# Shaping a nanobody against a Nod 19 protein

Let's begin with a tyrosine. It sits on a strand of our target, the stress up-regulated Nod 19 protein from the NPAAA clade, just before a loop carrying glutamine, asparagine, glycine and arginine.

Here is the target sequence, which may be one domain of the protein: MIPQHDCQIEYEVKSCSTGQNDGNGCVDVKRTIIPMQKGGYVIYGVAHMHAGAAGSTLYGQNGRVICSSTPSYGKGKEAGNEEGYVVGMSTCYPRPGSVKIIDGETLTLETNYSSNRGHTGAMGLFHLFVAEQLPYQHLKHFARSSSFFF

And here is our starting nanobody: QVQLVESGGSLVQPGGSLRLSCAASGRTFNIAVMGWFRQAPGKEREFVAAIRVKIDLKNYADSAKGRFTLSRDNTKNTVYLQMNSLKPDDTAVYYCAAAGPYVDVLLESEYKYWGQGTQVTVSS

Computed backbone of the complex, before any changes:
């Protein structure tokens, strides 16, 4: 088996072609198709993105949102909070059982970067923890988690 | 403050075709999803098709796959539903609906804006 996430896609974000934008309408949007051999219940999800990121959303084949992850940017000068750098990404913790991926489902990943200036080497990586069975108080030792990297 | 206006509903014979239009106006910058639902007499309203406009991601109900095609005008906030090979079971009021981002497109409860509907009748 060759996992889909082993083939990470670097791409270029070109600056928006008109100079009118104050950042509001200049967003580069990338669509990536991700076939899932093995499904399960989503426990946790988060994107990993670089500076310029506007967010990433993973959709199921029927059009539902599986997880949407958006960046937080630093506002200071100290390490870990530097202005212009991504300092965090929002996480998904759905109610147990509320988000299921079926075996063989094709997902769609939307990746958004600001295009008010150009970027090279932009990437979208989406990390999911997927369990085969729902957690249960008396069955915690039977729960399994799967991680998918995109 | 979004208004949706459907048009194109008509009486048509089985096997015929119709094209429905839905024009959005007002504060349309908040629209991330545009979709079609339908309600036959005595039945619950059901999902037909939707598009996530930023990524051109389209989803169709099983009853619509292969027969209906959703499209939109890139320069306008208008979507079209091309309906081919129409059957009497397609008789319904067709509603245009719109939603923000991060919604399940199948769930009518997640759509904020609705048109008044257009009647499609398939009868010989």
């Amino acid at each position: 088996m060759i996992p889909q996430h082993d083939c990470q896609i670097e791409y270029e974000v070109k600056s928006c072609s008109t100079g009118q934008n104050d950042g509001n309408g200049c967003v580069d949007v990338k669509r990536t198709i991700i076939p899932m051999q093995k499904g399960g219940y989503v426990i946790y999800g988060v994107a990993h993105m670089h500076a310029g990121a506007a967010g990433s959303t993973l959709y199921g084949q029927n059009g539902r949102v599986i997880c949407s992850s958006t960046p937080s940017y630093g506002k200071g000068k100290e390490a870990g909070n530097e202005e212009g750098y991504v300092v965090g990404m929002s996480t998904c913790y759905p109610r147990p059982g509320s988000v299921k991926i079926i075996d063989g489902e094709t997902l769609t990943l939307e990746t958004n970067y600001s295009s008010n200036r150009g970027h090279t080497g932009a990437m979208g990586l989406f990390h999911l923890f997927v369990a085969e069975q729902l957690p249960y108080q008396h069955l915690k030792h039977f729960a399994r988690s799967s991680s998918f990297f995109f | 403050q979004v208004q949706l206006v459907e048009s194109g509903g008509s009486l048509v014979q089985p096997g015929g075709s119709l094209r429905l239009s839905c024009a959005a106006s007002g504060r349309t910058f908040n629209i991330a999803v545009m979709g079609w639902f339908r309600q036959a007499p005595g039945k619950e309203r059901e999902f037909v098709a939707a598009i996530r406009v930023k990524i051109d991601l389209k989803n169709y109900a099983d009853s619509a796959k292969g027969r209906f095609t959703l499209s939109r005008d890139n320069t306008k906030n208008t979507v079209y539903l091309q309906m081919n090979s129409l059957k009497p079971d397609d008789t319904a009021v067709y509603y245009c609906a719109a939603a923000g981002p991060y919604v399940d497109v199948l769930l009518e409860s997640e759509y904020k804006y609705w048109g008044q509907g257009t009647q499609v009748t398939v009868s010989s």

Every structure and binding effect we discuss comes from computation, with nothing measured. Positions run sequentially along each chain, without antibody numbering.

That tyrosine is target Y59, and the binder's CDR2 lays R52, I55 and L57 against it, while binder K54 forms a salt bridge with target E110. From CDR3, Y102 meets target T57 and S68, and D104, V105 and L106 line the target loop from N62 to R64. We compare each variant with the baseline, the best design so far.

## 1. Position 107

We swap L to I at position 107, in CDR3, and predicted binding is essentially unchanged. Neither side chain keeps a lasting contact with the target, so moving a hydrophobic branch here probably has little to act on. We keep the leucine.

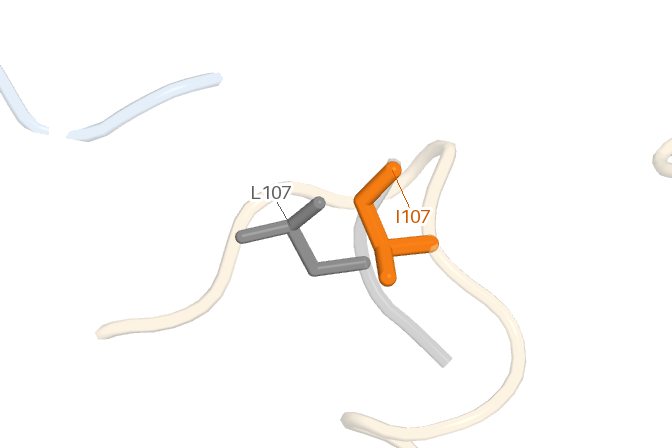
L to I at position 107, with the old side chain gray and the new one orange; target residues, otherwise blue, are too distant to appear. Throughout, dashed lines are the polar contacts of just the one model drawn; a bond that most other predictions lack is treated as absent in the text.

## 2. Position 57

With L to E at position 57, in CDR2, the variant scores far below the baseline. The leucine rests against target Y59 and T108, whereas the glutamate variant has no reliable placement on the target. A likely reason is that a carboxylate is costly to take out of water and poorly replaces a nonpolar surface beside a ring. L57 stays.

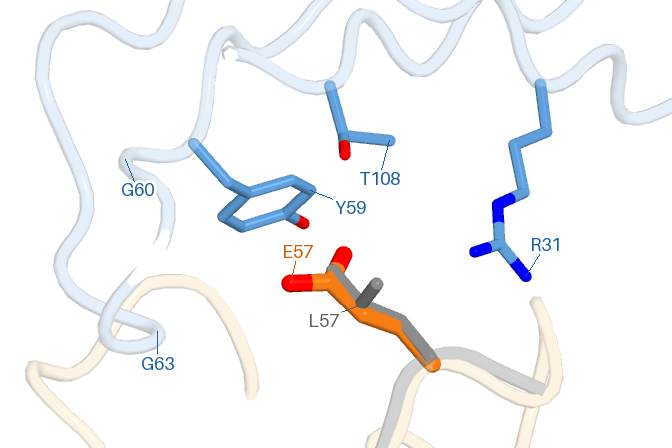
L to E at position 57, overlaid on the earlier pose, with target R31, Y59 and T108.

## 3. Positions 52 and 54

Now we swap R to K at position 52 and K to R at position 54, both in CDR2. Predicted binding is far weaker.

In the baseline, R52 lies against target Y59 and hydrogen-bonds to the backbone of target G63, while K54 pairs with target E110. Both charges survive the swaps, yet no convincing complex emerges. Side-chain shape seems to matter beyond charge, though we cannot say which swap is responsible. We take neither.

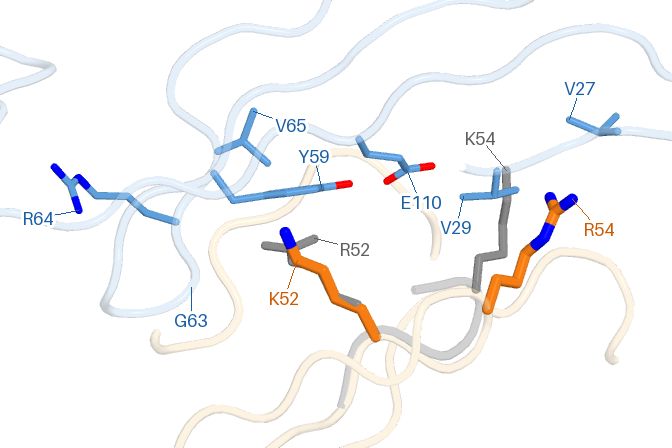
R to K at position 52 and K to R at position 54, overlaid on the earlier pose, with target V29, Y59, G63 and E110.

## 4. Positions 52 and 104

Combining R to Y at position 52 with D to Y at position 104 puts the variant far below the baseline. We replace both the arginine beside target Y59 and the CDR3 aspartate against target R64, and the binder's placement becomes uncertain. Lost charges or bulky rings could explain that, at either position. The baseline stands.

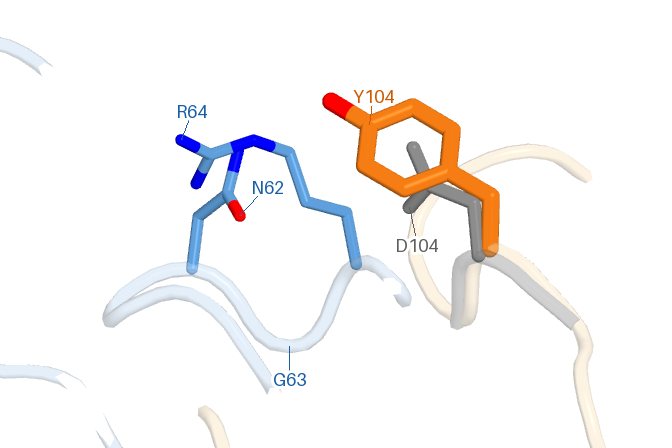
D to Y at position 104, overlaid on the earlier pose, with target N62, G63 and R64.

## 5. Positions 104 and 106

Within CDR3, we swap D to N at position 104 and L to I at position 106, and predicted binding is much weaker. The original residues touch target R64 and N62, respectively, but the variant gives no dependable arrangement to inspect. Asparagine removes a negative charge beside an arginine, and isoleucine brings branching closer to the backbone. Either might hurt, and we drop both.

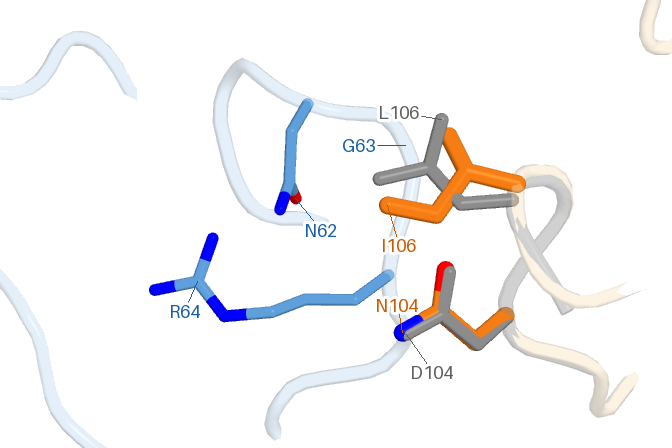
D to N at position 104 and L to I at position 106, overlaid on the earlier pose, with target N62, G63 and R64.

## 6. Position 102

With Y to R at position 102, in CDR3, predicted binding is stronger. The tyrosine sits against target T57 and S68, while the arginine lies along S68 and T70. No salt bridge appears, so perhaps a flexible chain simply fits these small polar residues more easily than a rigid ring. R102 enters the baseline.

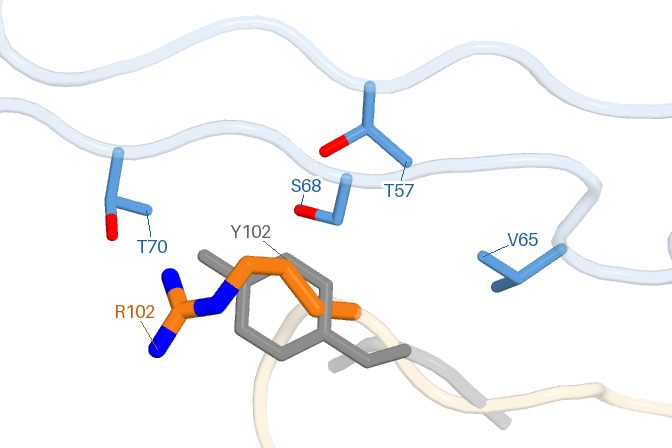
Y to R at position 102, with target T57, V65, S68 and T70.

## 7. Position 52

Next comes R to V at position 52, which scores far below the baseline. This time the position changes alone, and the binder no longer finds a trustworthy fit. Valine is probably too short to cover target Y59 as arginine does, and its side chain cannot donate the hydrogen bond to target G63. We retain R52.

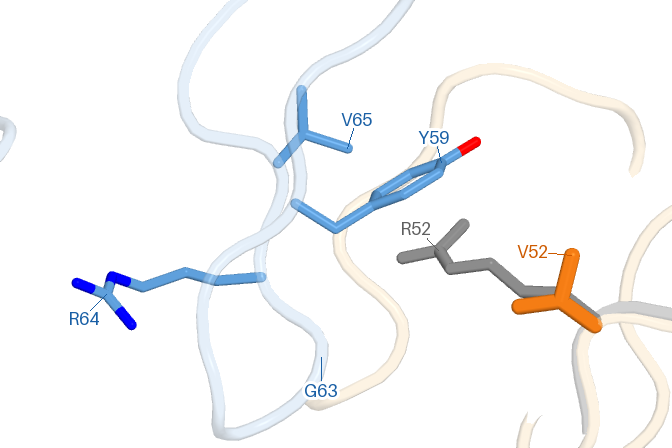
R to V at position 52, overlaid on the earlier pose, with target Y59, G63, R64 and V65.

## 8. Positions 52 and 104

We pair R to S at position 52 with D to A at position 104, and predicted binding falls steeply. Smaller, uncharged side chains replace those touching target Y59, G63 and R64, and the complex is left poorly defined. Given the valine result, losing R52 could be enough, so we learn little about D104 itself. Neither swap goes forward.

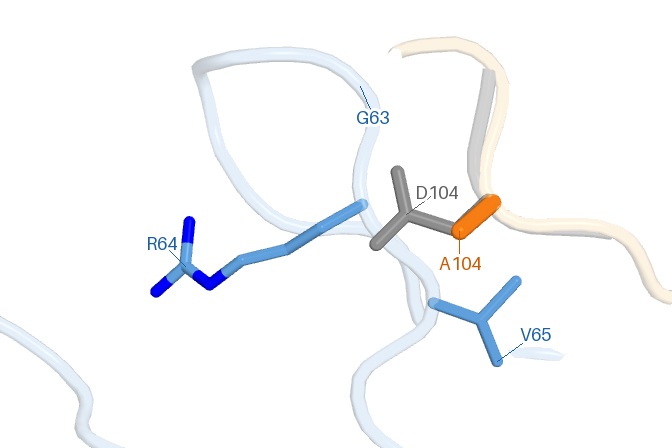
D to A at position 104, overlaid on the earlier pose, with target G63, R64 and V65.

## 9. Position 106

Swapping L to D at position 106, in CDR3, gives a variant that scores above the baseline. Where leucine leans on target N62, aspartate forms a salt bridge with target R64. Notice that binder D104 also gains a hydrogen bond to the backbone of target V65. The charge pair plausibly suits this polar loop and helps seat the neighbouring residues. We carry D106 forward alongside R102.

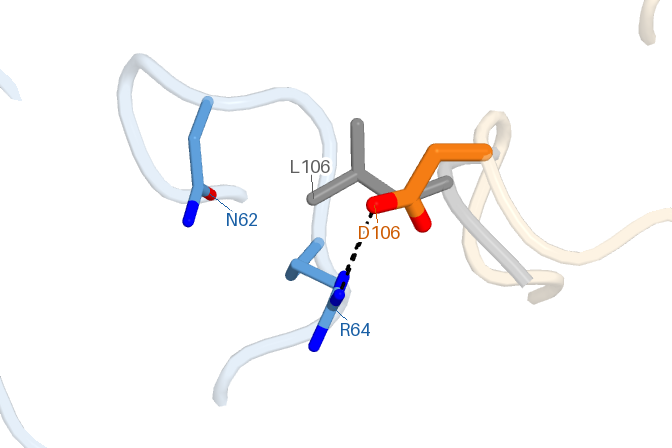
L to D at position 106, with target N62 and R64.

## 10. Position 105

One step back along CDR3, V to H at position 105 makes predicted binding far weaker. In the current baseline, the valine nestles against target G63, and their backbones share a hydrogen bond. With histidine, no clear binding mode remains. Backbones must approach closely to bond, and a larger, polar ring may prevent that. We keep V105.

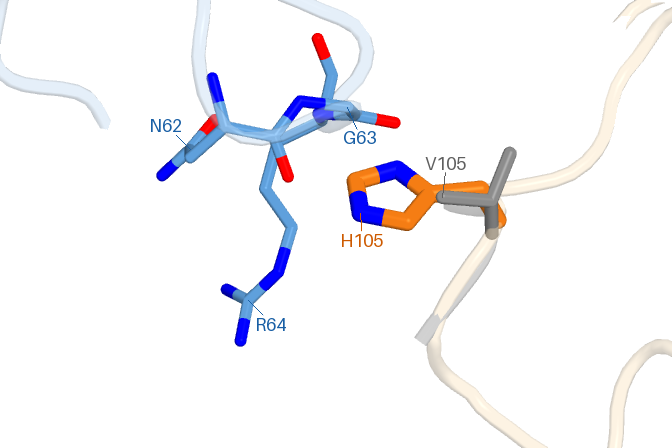
V to H at position 105, overlaid on the earlier pose, with target N62, G63 and R64.

## 11. Position 102

With R to L at position 102, the variant scores about level with the baseline. The arginine's steady partner is by now just target S68, and leucine touches the same residue. That suggests the positive charge is dispensable here. With no clear gain, R102 remains.

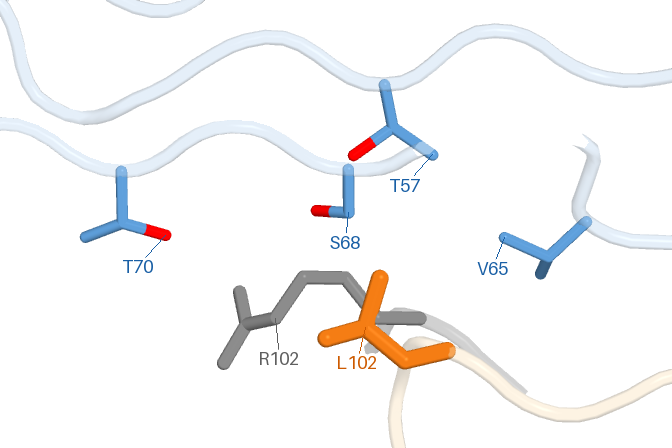
R to L at position 102, with target T57, V65, S68 and T70.

## 12. Positions 52 and 105

We swap R to H at position 52 and V to T at position 105, and the variant lands far below the baseline. Both original residues hydrogen-bond to the backbone of target G63, and the variant cannot be placed with confidence. Histidine lacks arginine's reach, while threonine puts a hydroxyl where valine has a methyl. We cannot separate their effects, and we keep neither.

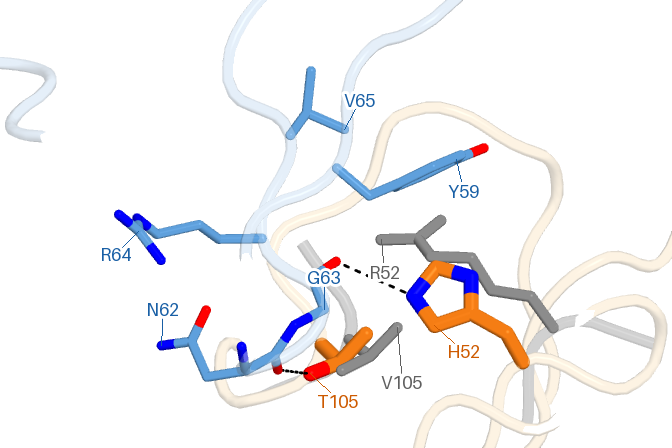
R to H at position 52 and V to T at position 105, with target Y59, N62, G63 and R64.

## 13. Position 108

For E to A at position 108, in CDR3, predicted binding holds steady. Neither residue engages the target consistently. As at position 107, we seem to be outside the working interface, where even removing a charge makes little difference. The baseline keeps E108.

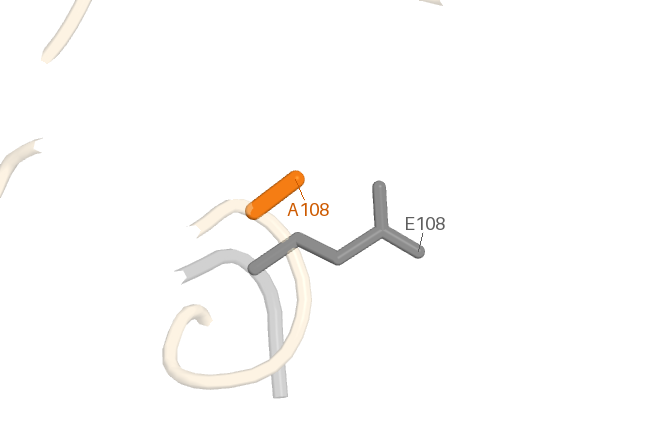
E to A at position 108, with no target residue near enough to be drawn.

## 14. Positions 54 and 105

Together, K to N at position 54 and V to Q at position 105 give much weaker predicted binding. In this baseline, K54 only grazes target N24 and V29, without its starting salt bridge, while V105 sits close against target G63. The variant has no credible docked arrangement. The histidine result makes position 105 a suspect, but this pair cannot prove it. We discard both swaps.

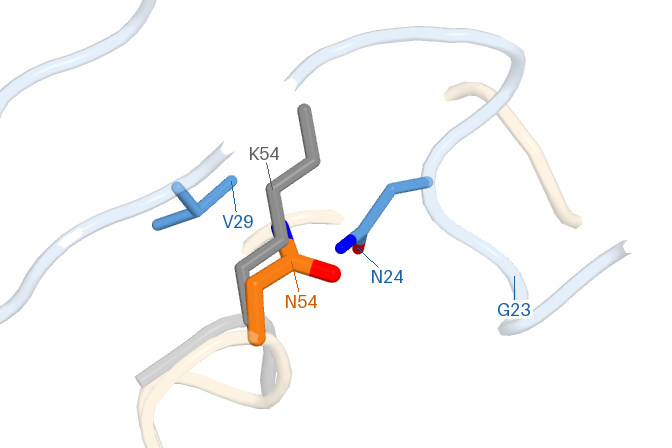
K to N at position 54, overlaid on the earlier pose, with target G23, N24 and V29.

## 15. Position 102

The swap of R to F at position 102 scores below the baseline. Arginine's contact with target S68 gives way to glancing contacts with T57, V65 and S68, and the binder shifts on the target. Recall that tyrosine also trails arginine, whereas leucine matches it. The difficulty may therefore be the rigid aromatic ring more than hydrophobicity. R102 stays.

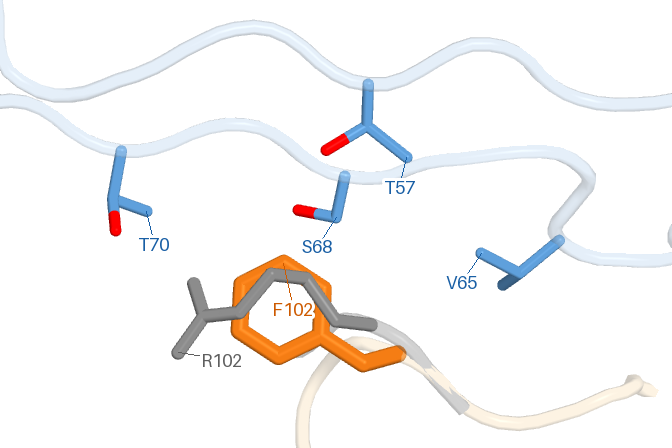
R to F at position 102, with target T57, V65, S68 and T70.

## 16. Positions 54 and 102

We combine K to R at position 54 with R to G at position 102, and predicted binding is about the same. R54 settles against target V29, which lysine only brushes. G102, lacking a side chain, merely skims target T57, Y59, V65 and S68. A gain may offset a loss, or both swaps may be neutral. The baseline is unchanged.

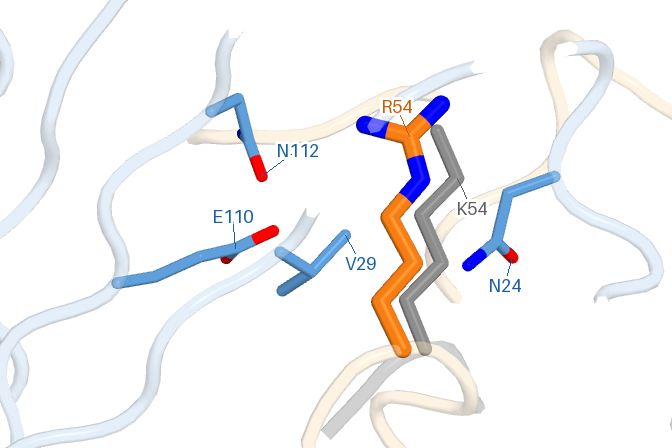
K to R at position 54, with target N24, V29, E110 and N112.

## 17. Positions 29 and 54

With F to T at position 29, in CDR1, and K to R at position 54, predicted binding is stronger. R54 again rests on target V29, perhaps because its broad end offers more surface than lysine's. Binder position 29 has no lasting target contact before or after, so contacts cannot explain any part it plays. Neither swap is tested alone, so the credit goes to the pair, and both join the baseline.

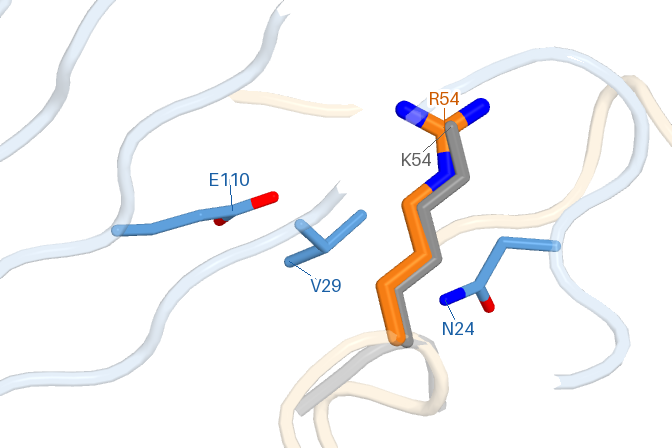
K to R at position 54, with target N24, V29 and E110.

## 18. Position 57

Swapping L to A at position 57 leaves the variant below the baseline. Alanine loses the leucine's contacts with target Y59 and T108. Binder R102 picks up a contact with target T57 and a backbone hydrogen bond to target Y59, but these apparently do not compensate. Taken with the glutamate result, this suggests the position needs nonpolar bulk. We keep L57.

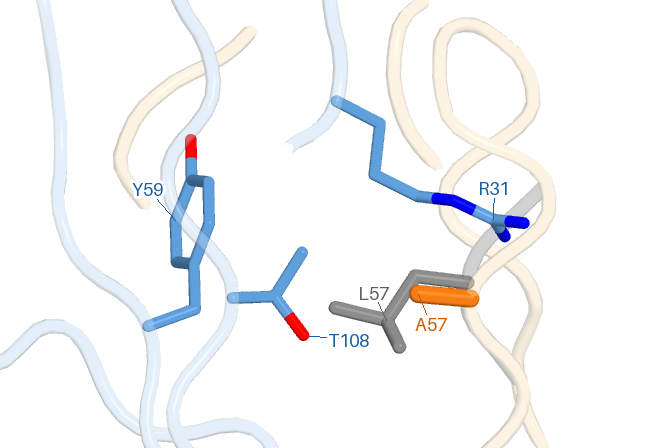
L to A at position 57, with target R31, Y59 and T108.

## What this target wants

Our best design carries F to T at position 29, K to R at position 54, Y to R at position 102 and L to D at position 106. It scores far above the start, and its predicted interface is moderately confident.

Here is its sequence: QVQLVESGGSLVQPGGSLRLSCAASGRTTNIAVMGWFRQAPGKEREFVAAIRVRIDLKNYADSAKGRFTLSRDNTKNTVYLQMNSLKPDDTAVYYCAAAGPRVDVDLESEYKYWGQGTQVTVSS

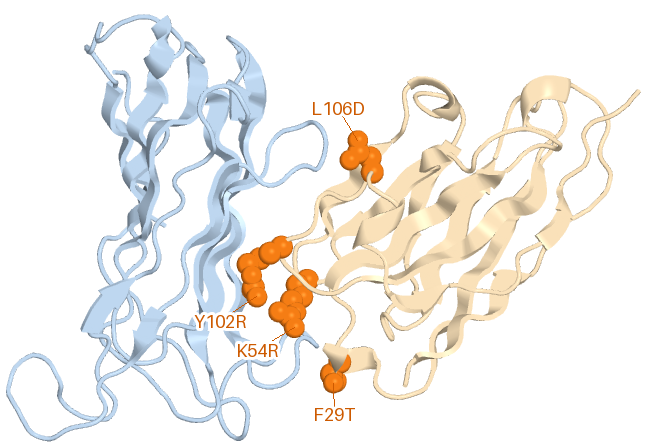
The whole final complex, with the target pale blue, the binder pale orange and the side chains that differ from the start as orange spheres.

So we return to our tyrosine. Around target Y59, the predictions favor arginine at binder position 52, which also reaches the backbone of target G63, and a substantial nonpolar side chain such as leucine at 57. Binder I55, D56, N59 and framework K76 add hydrogen bonds, though no swap tests them.

Along the target loop, the predictions favor compact valine at binder position 105, against target G63, and aspartate at 106, paired with target R64. Binder D104 looks worth keeping, although it never changes alone. Position 102 does about equally well with arginine or leucine, and the gain from binder R54 and T29 is established only for the pair.

What should we avoid? The predictions argue against replacing R52, putting an acid or a tiny side chain at 57, enlarging 105, or placing an aromatic ring at 102.